Designing an antibody against a DUF4258 protein

This site on a bacterial DUF4258 domain-containing protein poses a mixed chemical problem: its strands present both greasy side chains and polar backbone groups, while nearby loops carry charges of either sign. An antibody Fv must cover the greasy parts without stranding the polar ones. All structures and binding outcomes here come from computation, not measurement.

Target sequence: MHQRKISADEIKEVLTEGEIIEEYPGDRPFQTRLLLGYTKKGRSLHTVVAVGPEAPMLWVITVYEPDPKEWEEGLKKRRKEQ

Starting Fv: VH: EVQLVESGAEVKKPGSSVKVSCMASGGTFRNAEFSWVRQAPGQGLEWMGGIYPRYRIKNYAQKFQGRVTITADASTSTVYMELSSLRSEDTAVYYCARAELYFNSYFGSPAMEVWGQGTTVTVSS VL: QSALTQPASLSGSPGQSITISCSGSSSDDDDITFYSWYQQHPGKAPKLIIYDNSKRPSGVSDRLSGSKSGTTASLTISGLQAEDEADYYCSSYDVSEPPVFGGGTKLTVL

This is the structural model for those sequences.
């Protein structure tokens, strides 16, 4: 998979309008969530974020374009492993 | 304390594959990032790829795309790296490393704080 | 991410200070790229000495300091000692790209 650099503006767009597609409340030191969002130009991004104990504390851990070979159409549900 | 223990040294023929394991103990496995970094004799460090086992996120350096496969088994806290189509140039020490997350203003910034002892893979005819 | 350029070798005398540079490309000059430094003695695994541009892990001497200016990261070692003779690697990371290592700098203490 060939990955292009994702800009800070694109990350901000996903954080503003992104949908929570997975939650990990047991992650340490803070719970984490997987977000799906689309940039203004329609780029599909997944973002893993850590959520602090008080709003609005939020840290971006990683951002990537989801691979359609690993994610079902719509990019919200993982395909089964073979 | 977190420790990484790698599998033993391997001697391989050209064209074969090697699978190196890295067992983590004494720390959190689920949401940590693990990397594979190799070092050929007298050469520098070369990042090969990495995995976040919890999120099933895998990244590979372009040089190794198509030849390297990184997997994880959460039940045994073990990460694996398989390199196929081996050549003499693949003779190196293969390290696994676990990143710690350091939270700054807006990012969880990883740094490779814990390293395995290294696995020597020798490829010769 | 782009290649990181380090000098291949540097030398210094005991008690002096030296600075090892690590230059990236213009695309690395942003708020989402962070630098780390690793020290490696012969036959040993690398050891993290600087993370998040300038911070030290527990147990790392305050003689070692790091900084970032634009696309250049710097490692400074003050009060050089014989045990500082090692290979040093910079690495860059951002949340959207895989990490990259510099080519390494062999530091000799004369």
């Amino acid at each position: 998979m060939h990955q292009r650099k994702i800009s800070a503006d694109e990350i901000k767009e996903v954080l503003t309008e992104g949908e929570i597609i997975e939650e990990y409340p047991g992650d340490r030191p803070f719970q984490t969530r997987l977000l799906l969002g689309y940039t203004k130009k329609g780029r599909s991004l997944h973002t893993v974020v850590a959520v602090g104990p008080e709003a609005p504390m939020l840290w971006v851990i990683t951002v990537y374009e989801p691979d359609p070979k690993e994610w079902e159409e719509g990019l919200k549900k993982r395909r089964k492993e073979q | 304390e977190v420790q990484l223990v790698e599998s033993g040294a391997e001697v391989k023929k050209p064209g074969s594959s090697v699978k190196v394991s890295c067992m983590a103990s004494g720390g959190t496995f689920r949401n940590a990032e693990f990397s594979w970094v190799r070092q050929a004799p007298g050469q520098g460090l070369e990042w090969m790829g990495g995995i976040y086992p919890r999120y099933r996120i895998k990244n590979y350096a372009q040089k190794f795309q198509g030849r390297v496969t990184i997997t994880a088994d959460a039940s045994t806290s073990t990460v694996y790296m398989e390199l196929s189509s081996l050549r003499s140039e693949d003779t190196a020490v293969y390290y696994c490393a676990r990143a710690e997350l350091y939270f700054n203003s807006y990012f969880g910034s990883p740094a490779m704080e814990v390293w395995g002892q290294g696995t020597t893979v020798t490829v010769s005819s | 991410q782009s290649a990181l350029t380090q000098p291949a070798s540097l030398s210094g005398s005991p008690g002096q200070s030296i600075t090892i540079s690590c230059s990236g490309s213009s695309s690395d000059d942003d708020d989402i790229t962070f630098y780390s430094w690793y020290q490696q003695h012969p036959g040993k695994a690398p050891k993290l000495i600087i993370y998040d541009n300038s911070k030290r892990p527990s147990g790392v001497s305050d003689r070692l300091s790091g900084s970032k200016s634009g696309t250049t990261a710097s490692l400074t070692i003050s009060g050089l000692q014989a045990e500082d003779e090692a290979d040093y690697y910079c690495s860059s990371y951002d949340v959207s790209e895989p990490p990259v290592f510099g080519g390494g700098t062999k530091l000799t203490v004369l």

Numbering runs sequentially along each chain. Binder residues are marked VH or VL; unmarked residues are the target's. Each step modifies the baseline, the best design so far.

1. How well does the Fv bind after VH I57S + VH F103L + VL S27R + VL D94F? VH Ile57 touches Tyr64, VH Phe103 lies against Pro29, Phe30, Ala50 and Trp59, VL Ser27 grazes Lys5, and VL Asp94 salt-bridges it. Probably about as well as before, so the baseline stands. The serine keeps Tyr64, the leucine loses only Ala50, and both new VL residues merely brush the target. The salt bridge seems dispensable, unless other changes compensate.

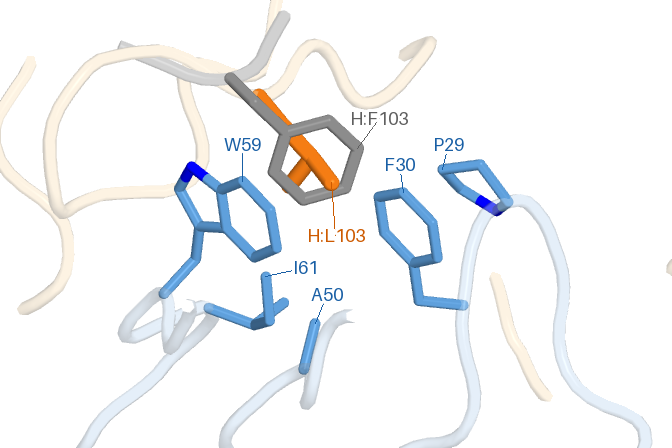
VH F103L near Pro29, Phe30, Ala50 and Trp59, with the old side chain gray, the new one orange and the target blue. In every panel, a dashed line is a polar contact in that particular model; the description keeps to bonds found in a majority of the models.

2. What happens to predicted affinity with VH R30T + VL T33G? VH Arg30 has no lasting contact, and VL Thr33 skims Lys5. It falls, and the pair is dropped. Neither replacement holds the target, so contacts explain little; glycine may loosen CDR-L1.

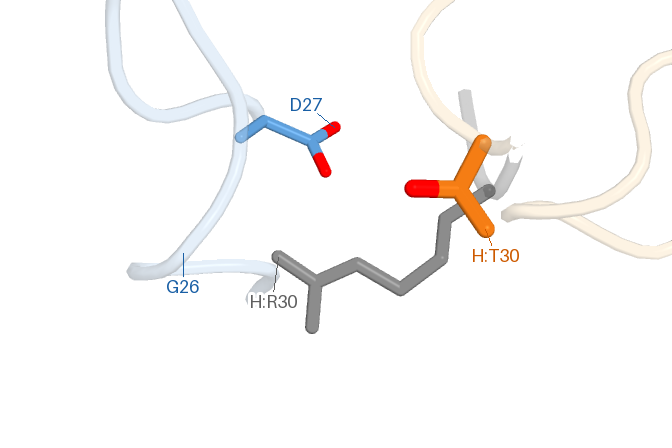
VH R30T near Gly26 and Asp27.

3. Is VH F103Y + VL E97D an improvement or a regression? VH Phe103 occupies the Pro29, Phe30, Ala50 and Trp59 patch, and VL Glu97 leans on Lys5. A predicted improvement, and the new baseline. Tyrosine keeps all four partners, the shorter aspartate just reaches Gln3 and Lys5, and VH Arg54 adds packing against Asp27. Neither change can be credited alone.

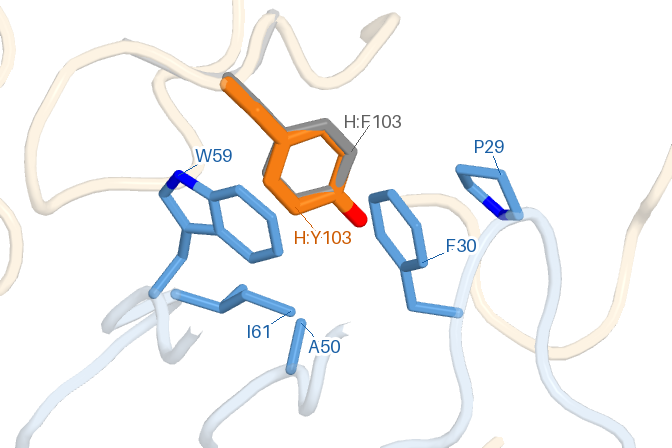
VH F103Y beside Pro29, Phe30, Ala50 and Trp59.

4. With VH Y103R replacing the ring on that patch, does the Fv bind more or less avidly? Far less avidly, the prediction says, and tyrosine stays. Arginine finds no stable partner, and CDR-H3 loses backbone hydrogen bonds to Trp59 and Val60. A charge probably suits this nonpolar surface poorly.

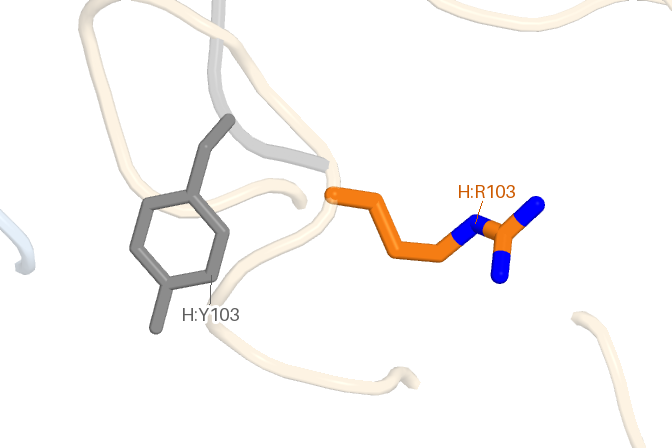
VH Y103R, with the earlier binder overlaid on the new pose and no target residue near enough to draw.

5. Would VH R54H + VH N59V destabilise the complex? VH Arg54 rests on Tyr24 and salt-bridges Asp27, while VH Asn59 grazes Gln3. Yes, the modelled complex is much weaker, and both are discarded. Histidine keeps the packing but offers Asp27 only a hydrogen bond; valine brushes Met1. Losing the charge pair is the likely cost.

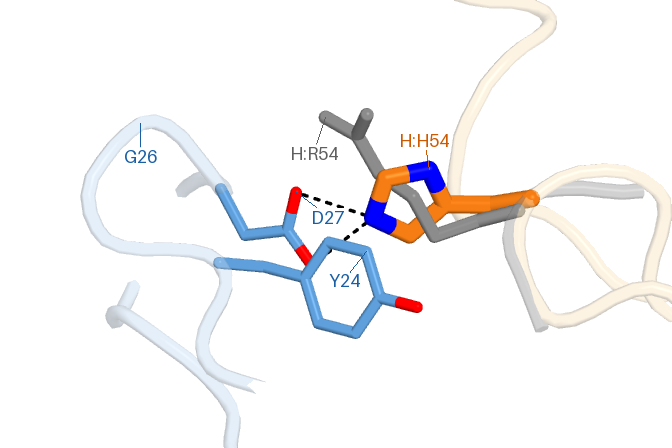
VH R54H beside Tyr24 and Asp27.

6. How well does VH Y55L + VH I57Y bind? VH Tyr55 packs against Tyr24, Thr32 and Val48 and hydrogen-bonds to Asp27, Thr32 and Arg78; VH Ile57 touches Tyr64. Probably as well as the baseline, which is retained. Leucine covers Val48 and Tyr64, its backbone bonding to Trp71, while the new tyrosine keeps Tyr64 and bonds to Gln3. These gains may offset the lost bonds.

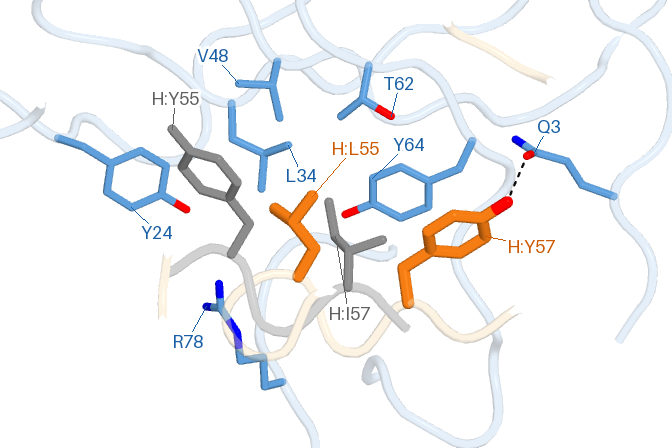
VH Y55L + VH I57Y among Gln3, Tyr24, Val48 and Tyr64.

7. How does predicted affinity respond to VH R54Y + VH I57R, at the residues that pair with Asp27 and touch Tyr64, respectively? It falls steeply, so neither is kept. Tyrosine lies on Tyr24 and arginine on Tyr64, but the Asp27 salt bridge is gone. As in step 5, that loss is the suspect.

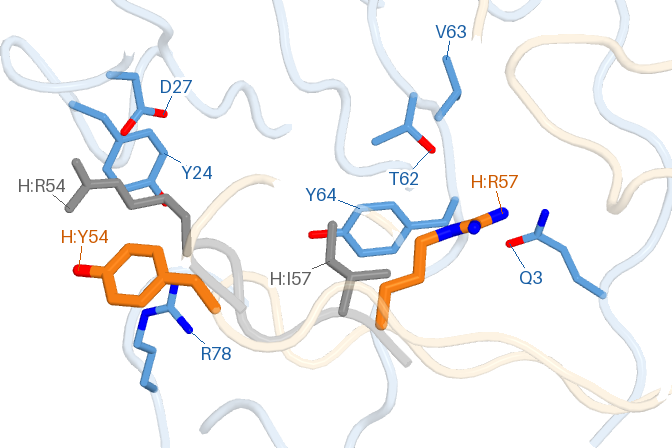
VH R54Y + VH I57R near Tyr24, Asp27 and Tyr64.

8. Is VH Y55T + VH K58F + VH S105F + VH G108L a gain or a setback? VH Tyr55 sits among Tyr24, Thr32 and Val48, VH Lys58 lacks a partner, VH Ser105 skims Trp59, and VH Gly108 pairs backbones with Val60. A large predicted setback, leaving the baseline in place. No reliable binding arrangement emerges, so the cause cannot be located.

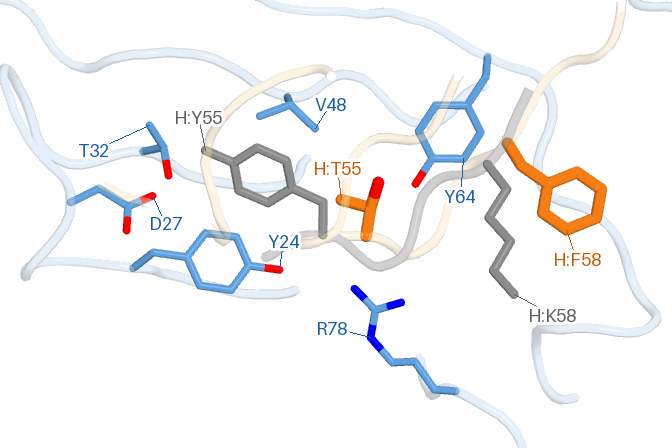
VH Y55T + VH K58F with Tyr24, Thr32, Val48 and Tyr64.

9. Does VH E33D, at a residue without sustained target contact, make binding tighter or looser? Tighter, by prediction, and it joins the baseline. Aspartate makes no contact either, but VH Tyr55 now packs on Arg33 and bonds to its backbone, while VH Tyr52 trades Ile61 and Thr62 for Val48. The shorter acid may act indirectly, by resettling CDR-H2.

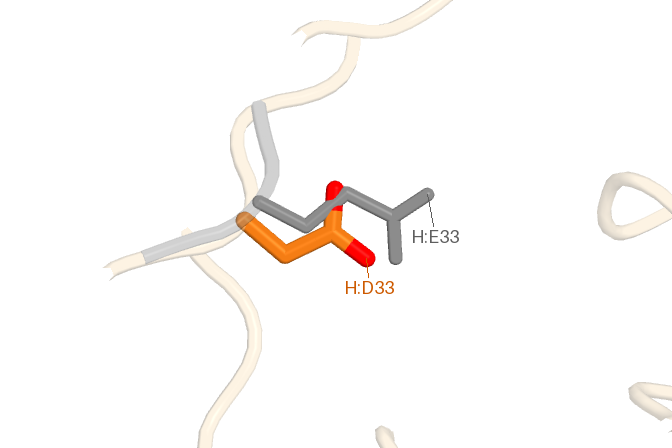
VH E33D, with no target residue close enough to show.

10. Would VH R30L + VH Y106F + VH G108V + VL Y93S unsettle the complex? VH Arg30 has no partner, VH Tyr106 and VH Gly108 pair backbones with Val60, and VL Tyr93 bonds to the Ile61 backbone. No, the complex is likely stabilised, and all four are carried forward. Both Val60 bonds survive, while phenylalanine covers Leu15, Leu58 and Val60, and valine covers Trp59, Val60 and Ile61. The leucine and serine hold nothing. Extra nonpolar burial plausibly explains the gain, though no change is isolated.

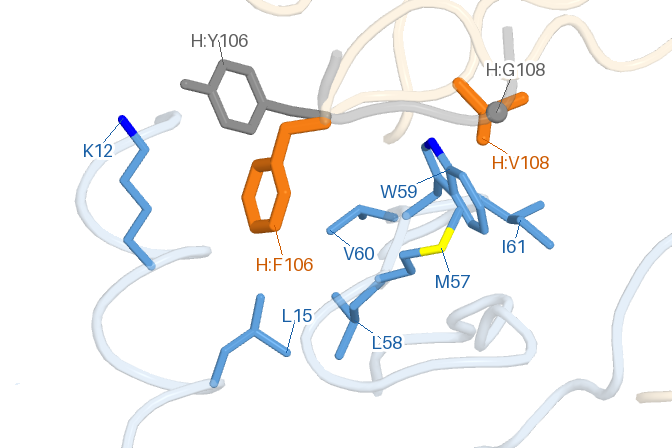
VH Y106F + VH G108V beside Leu15, Leu58, Trp59, Val60 and Ile61.

11. How well does the Fv bind once VH V108F replaces the valine on Trp59, Val60 and Ile61? Probably less well, so valine remains. The ring reaches Phe30 and Ala50, but VH Tyr103 loses Pro29 and Ala50. The two aromatics seem to compete for space.

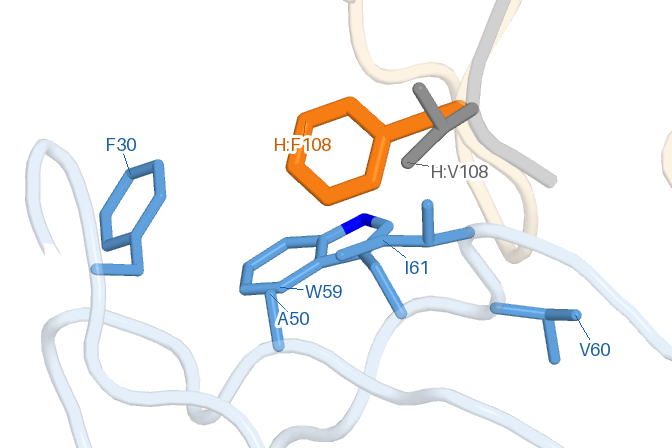
VH V108F among Phe30, Ala50, Trp59 and Ile61.

12. What does VH R54I + VH S105N do to predicted affinity? VH Arg54 engages Tyr24 and Asp27, and VH Ser105 brushes Trp59. It drops sharply, and the pair is rejected. Asparagine still brushes Trp59, and isoleucine keeps only Tyr24. The missing salt bridge again looks responsible, although this arginine is never replaced alone.

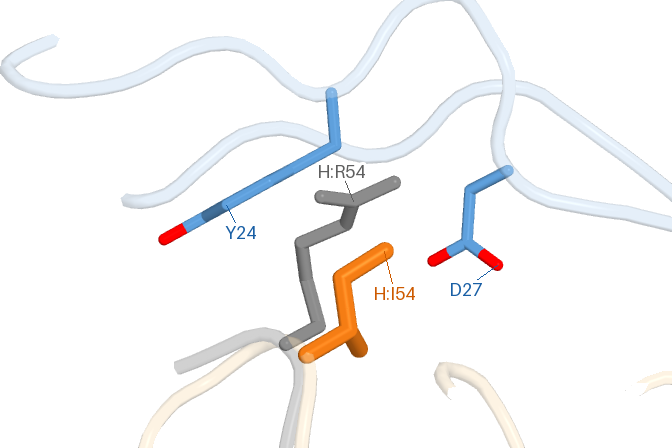
VH R54I beside Tyr24 and Asp27.

13. Is VH F107V an advance or a regression, given that the ring lies on Ala8, Ile11, Lys12 and Val60? Neither; it is predicted to perform on par, and the baseline holds. Valine keeps only Val60, while VH Phe106 picks up Lys12. A large ring appears optional here.

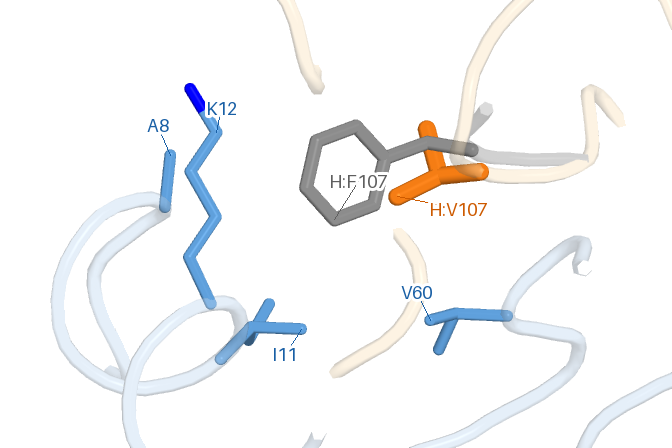
VH F107V near Ala8, Ile11, Lys12 and Val60.

14. Does VH Y103H bind more or less avidly? VH Tyr103 covers Pro29, Phe30, Ala50 and Trp59, with a backbone bond to Trp59. Less avidly, the model suggests, so tyrosine is kept. Histidine packs on Trp59 alone, probably being too polar to cover the patch as even leucine largely does.

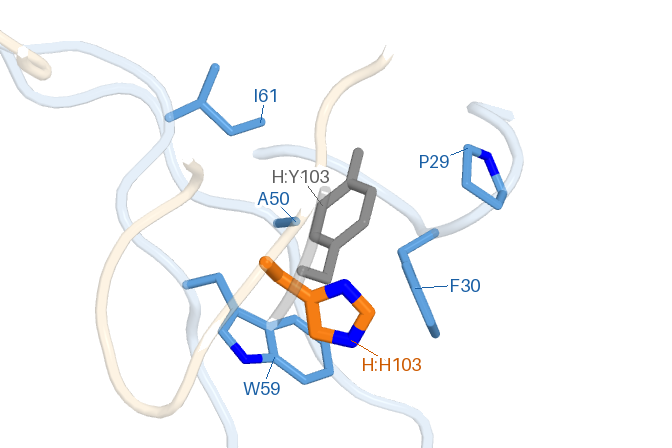
VH Y103H beside Pro29, Phe30, Ala50 and Trp59.

15. Would VL S27T, where serine grazes Lys5, destabilise the complex? No, predicted stability stays about the same, and the baseline is unchanged. Threonine also grazes Lys5, so its extra methyl apparently finds little to do.

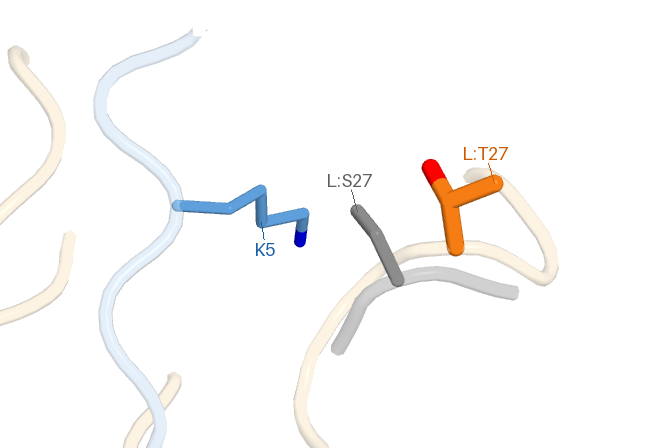
VL S27T near Lys5.

16. How well does VH F107Y + VL D29E bind? VH Phe107 spans Ala8, Ile11, Lys12 and Val60, and VL Asp29 skims Ala8. Probably much as before, and neither is adopted. Tyrosine retains Ile11 and Val60, and glutamate still skims Ala8. Keeping Val60 covered may suffice.

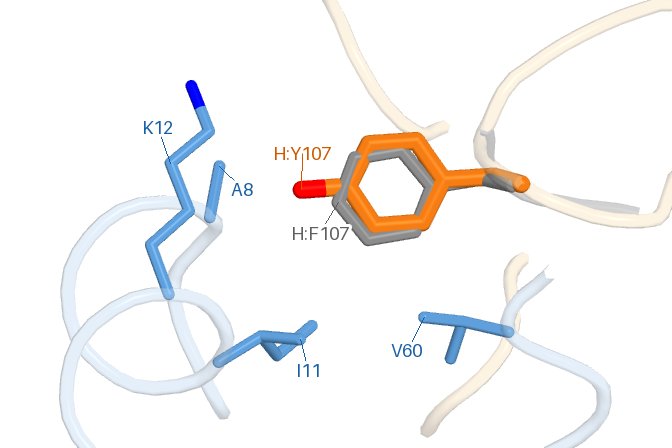
VH F107Y near Ala8, Ile11, Lys12 and Val60.

17. Where does predicted affinity go when VH F107G removes the side chain from those same four partners? It falls, and phenylalanine stays. Glycine merely brushes Trp59, and VH Phe106 loses Leu15 and Leu58. Since valine and tyrosine are tolerated, some side chain seems necessary to cover Val60 or steady the loop.

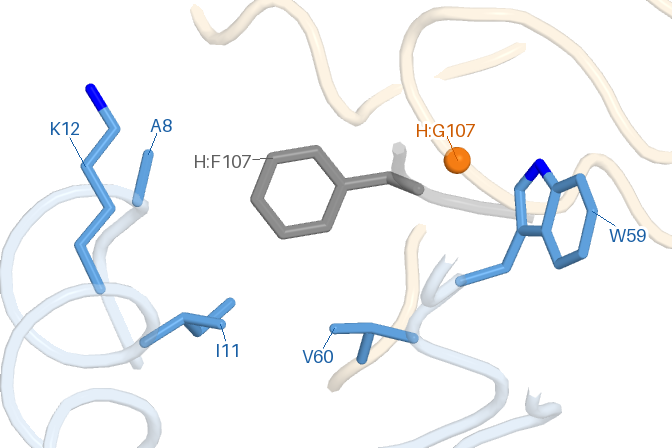
VH F107G with Ala8, Ile11, Lys12, Trp59 and Val60.

18. Is VH Y52R + VH Y55D + VH R56K + VH N59D an improvement or a regression? VH Tyr52 covers Val48, Ile61 and Thr62; VH Tyr55 packs on Tyr24, Thr32, Arg33, Leu34 and Val48; VH Arg56 sits against like-charged Arg78; VH Asn59 grazes Met1. A large predicted regression, so none is kept. VH Asp55 salt-bridges Arg78 and VH Lys56 salt-bridges Glu81, but VH Arg52 retains only Thr62, and VH Asp59 still grazes Met1. Surface charge pairs probably cannot repay the lost packing.

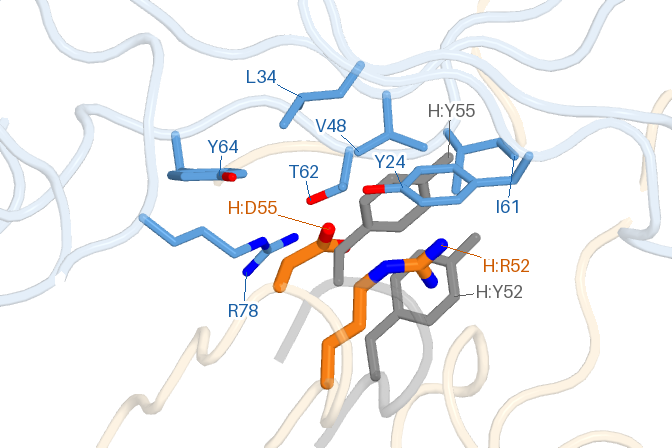
VH Y55D + VH Y52R near Val48, Ile61, Thr62 and Arg78.

The best design comes from step 10 and is predicted to bind far better than the start, with a confidently modelled interface. It carries VH R30L + VH E33D + VH F103Y + VH Y106F + VH G108V + VL Y93S + VL E97D.

Final Fv: VH: EVQLVESGAEVKKPGSSVKVSCMASGGTFLNADFSWVRQAPGQGLEWMGGIYPRYRIKNYAQKFQGRVTITADASTSTVYMELSSLRSEDTAVYYCARAELYYNSFFVSPAMEVWGQGTTVTVSS VL: QSALTQPASLSGSPGQSITISCSGSSSDDDDITFYSWYQQHPGKAPKLIIYDNSKRPSGVSDRLSGSKSGTTASLTISGLQAEDEADYYCSSSDVSDPPVFGGGTKLTVL

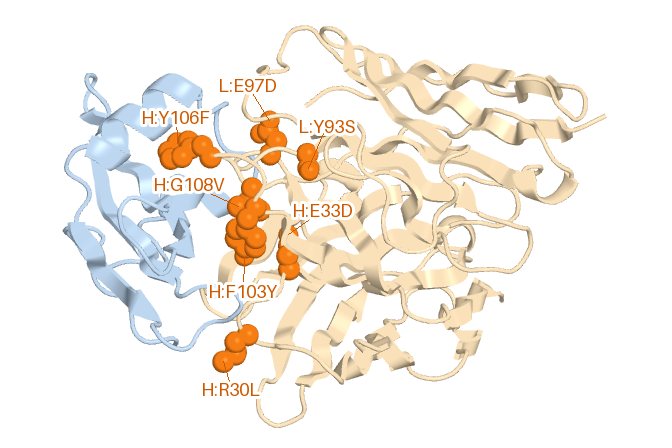
The final complex, target pale blue and binder pale orange, with side chains that differ from the start as orange spheres.

What does this target want? The predictions favor a nonpolar CDR-H3 that pairs backbones with Val60. Tyrosine at VH 103 suits the Pro29, Phe30, Ala50 and Trp59 patch; phenylalanine at VH 106 covers Leu15 and Leu58; and a compact valine fits VH 108. VH 107 accepts valine or an aromatic ring. In CDR-H2, they favor arginine at VH 54 for Asp27 and sizeable hydrophobic side chains at VH 52 and VH 55 around Val48, with aspartate at VH 33 helping indirectly. In the final model, VL Val95 pairs backbones with Val63, and VL Asp94 and VL Asp97 meet Lys5.

The predictions argue against arginine or histidine at VH 103, glycine at VH 107, a bulky ring at VH 108, giving up the Asp27 salt bridge, and trading CDR-H2 packing for surface charges.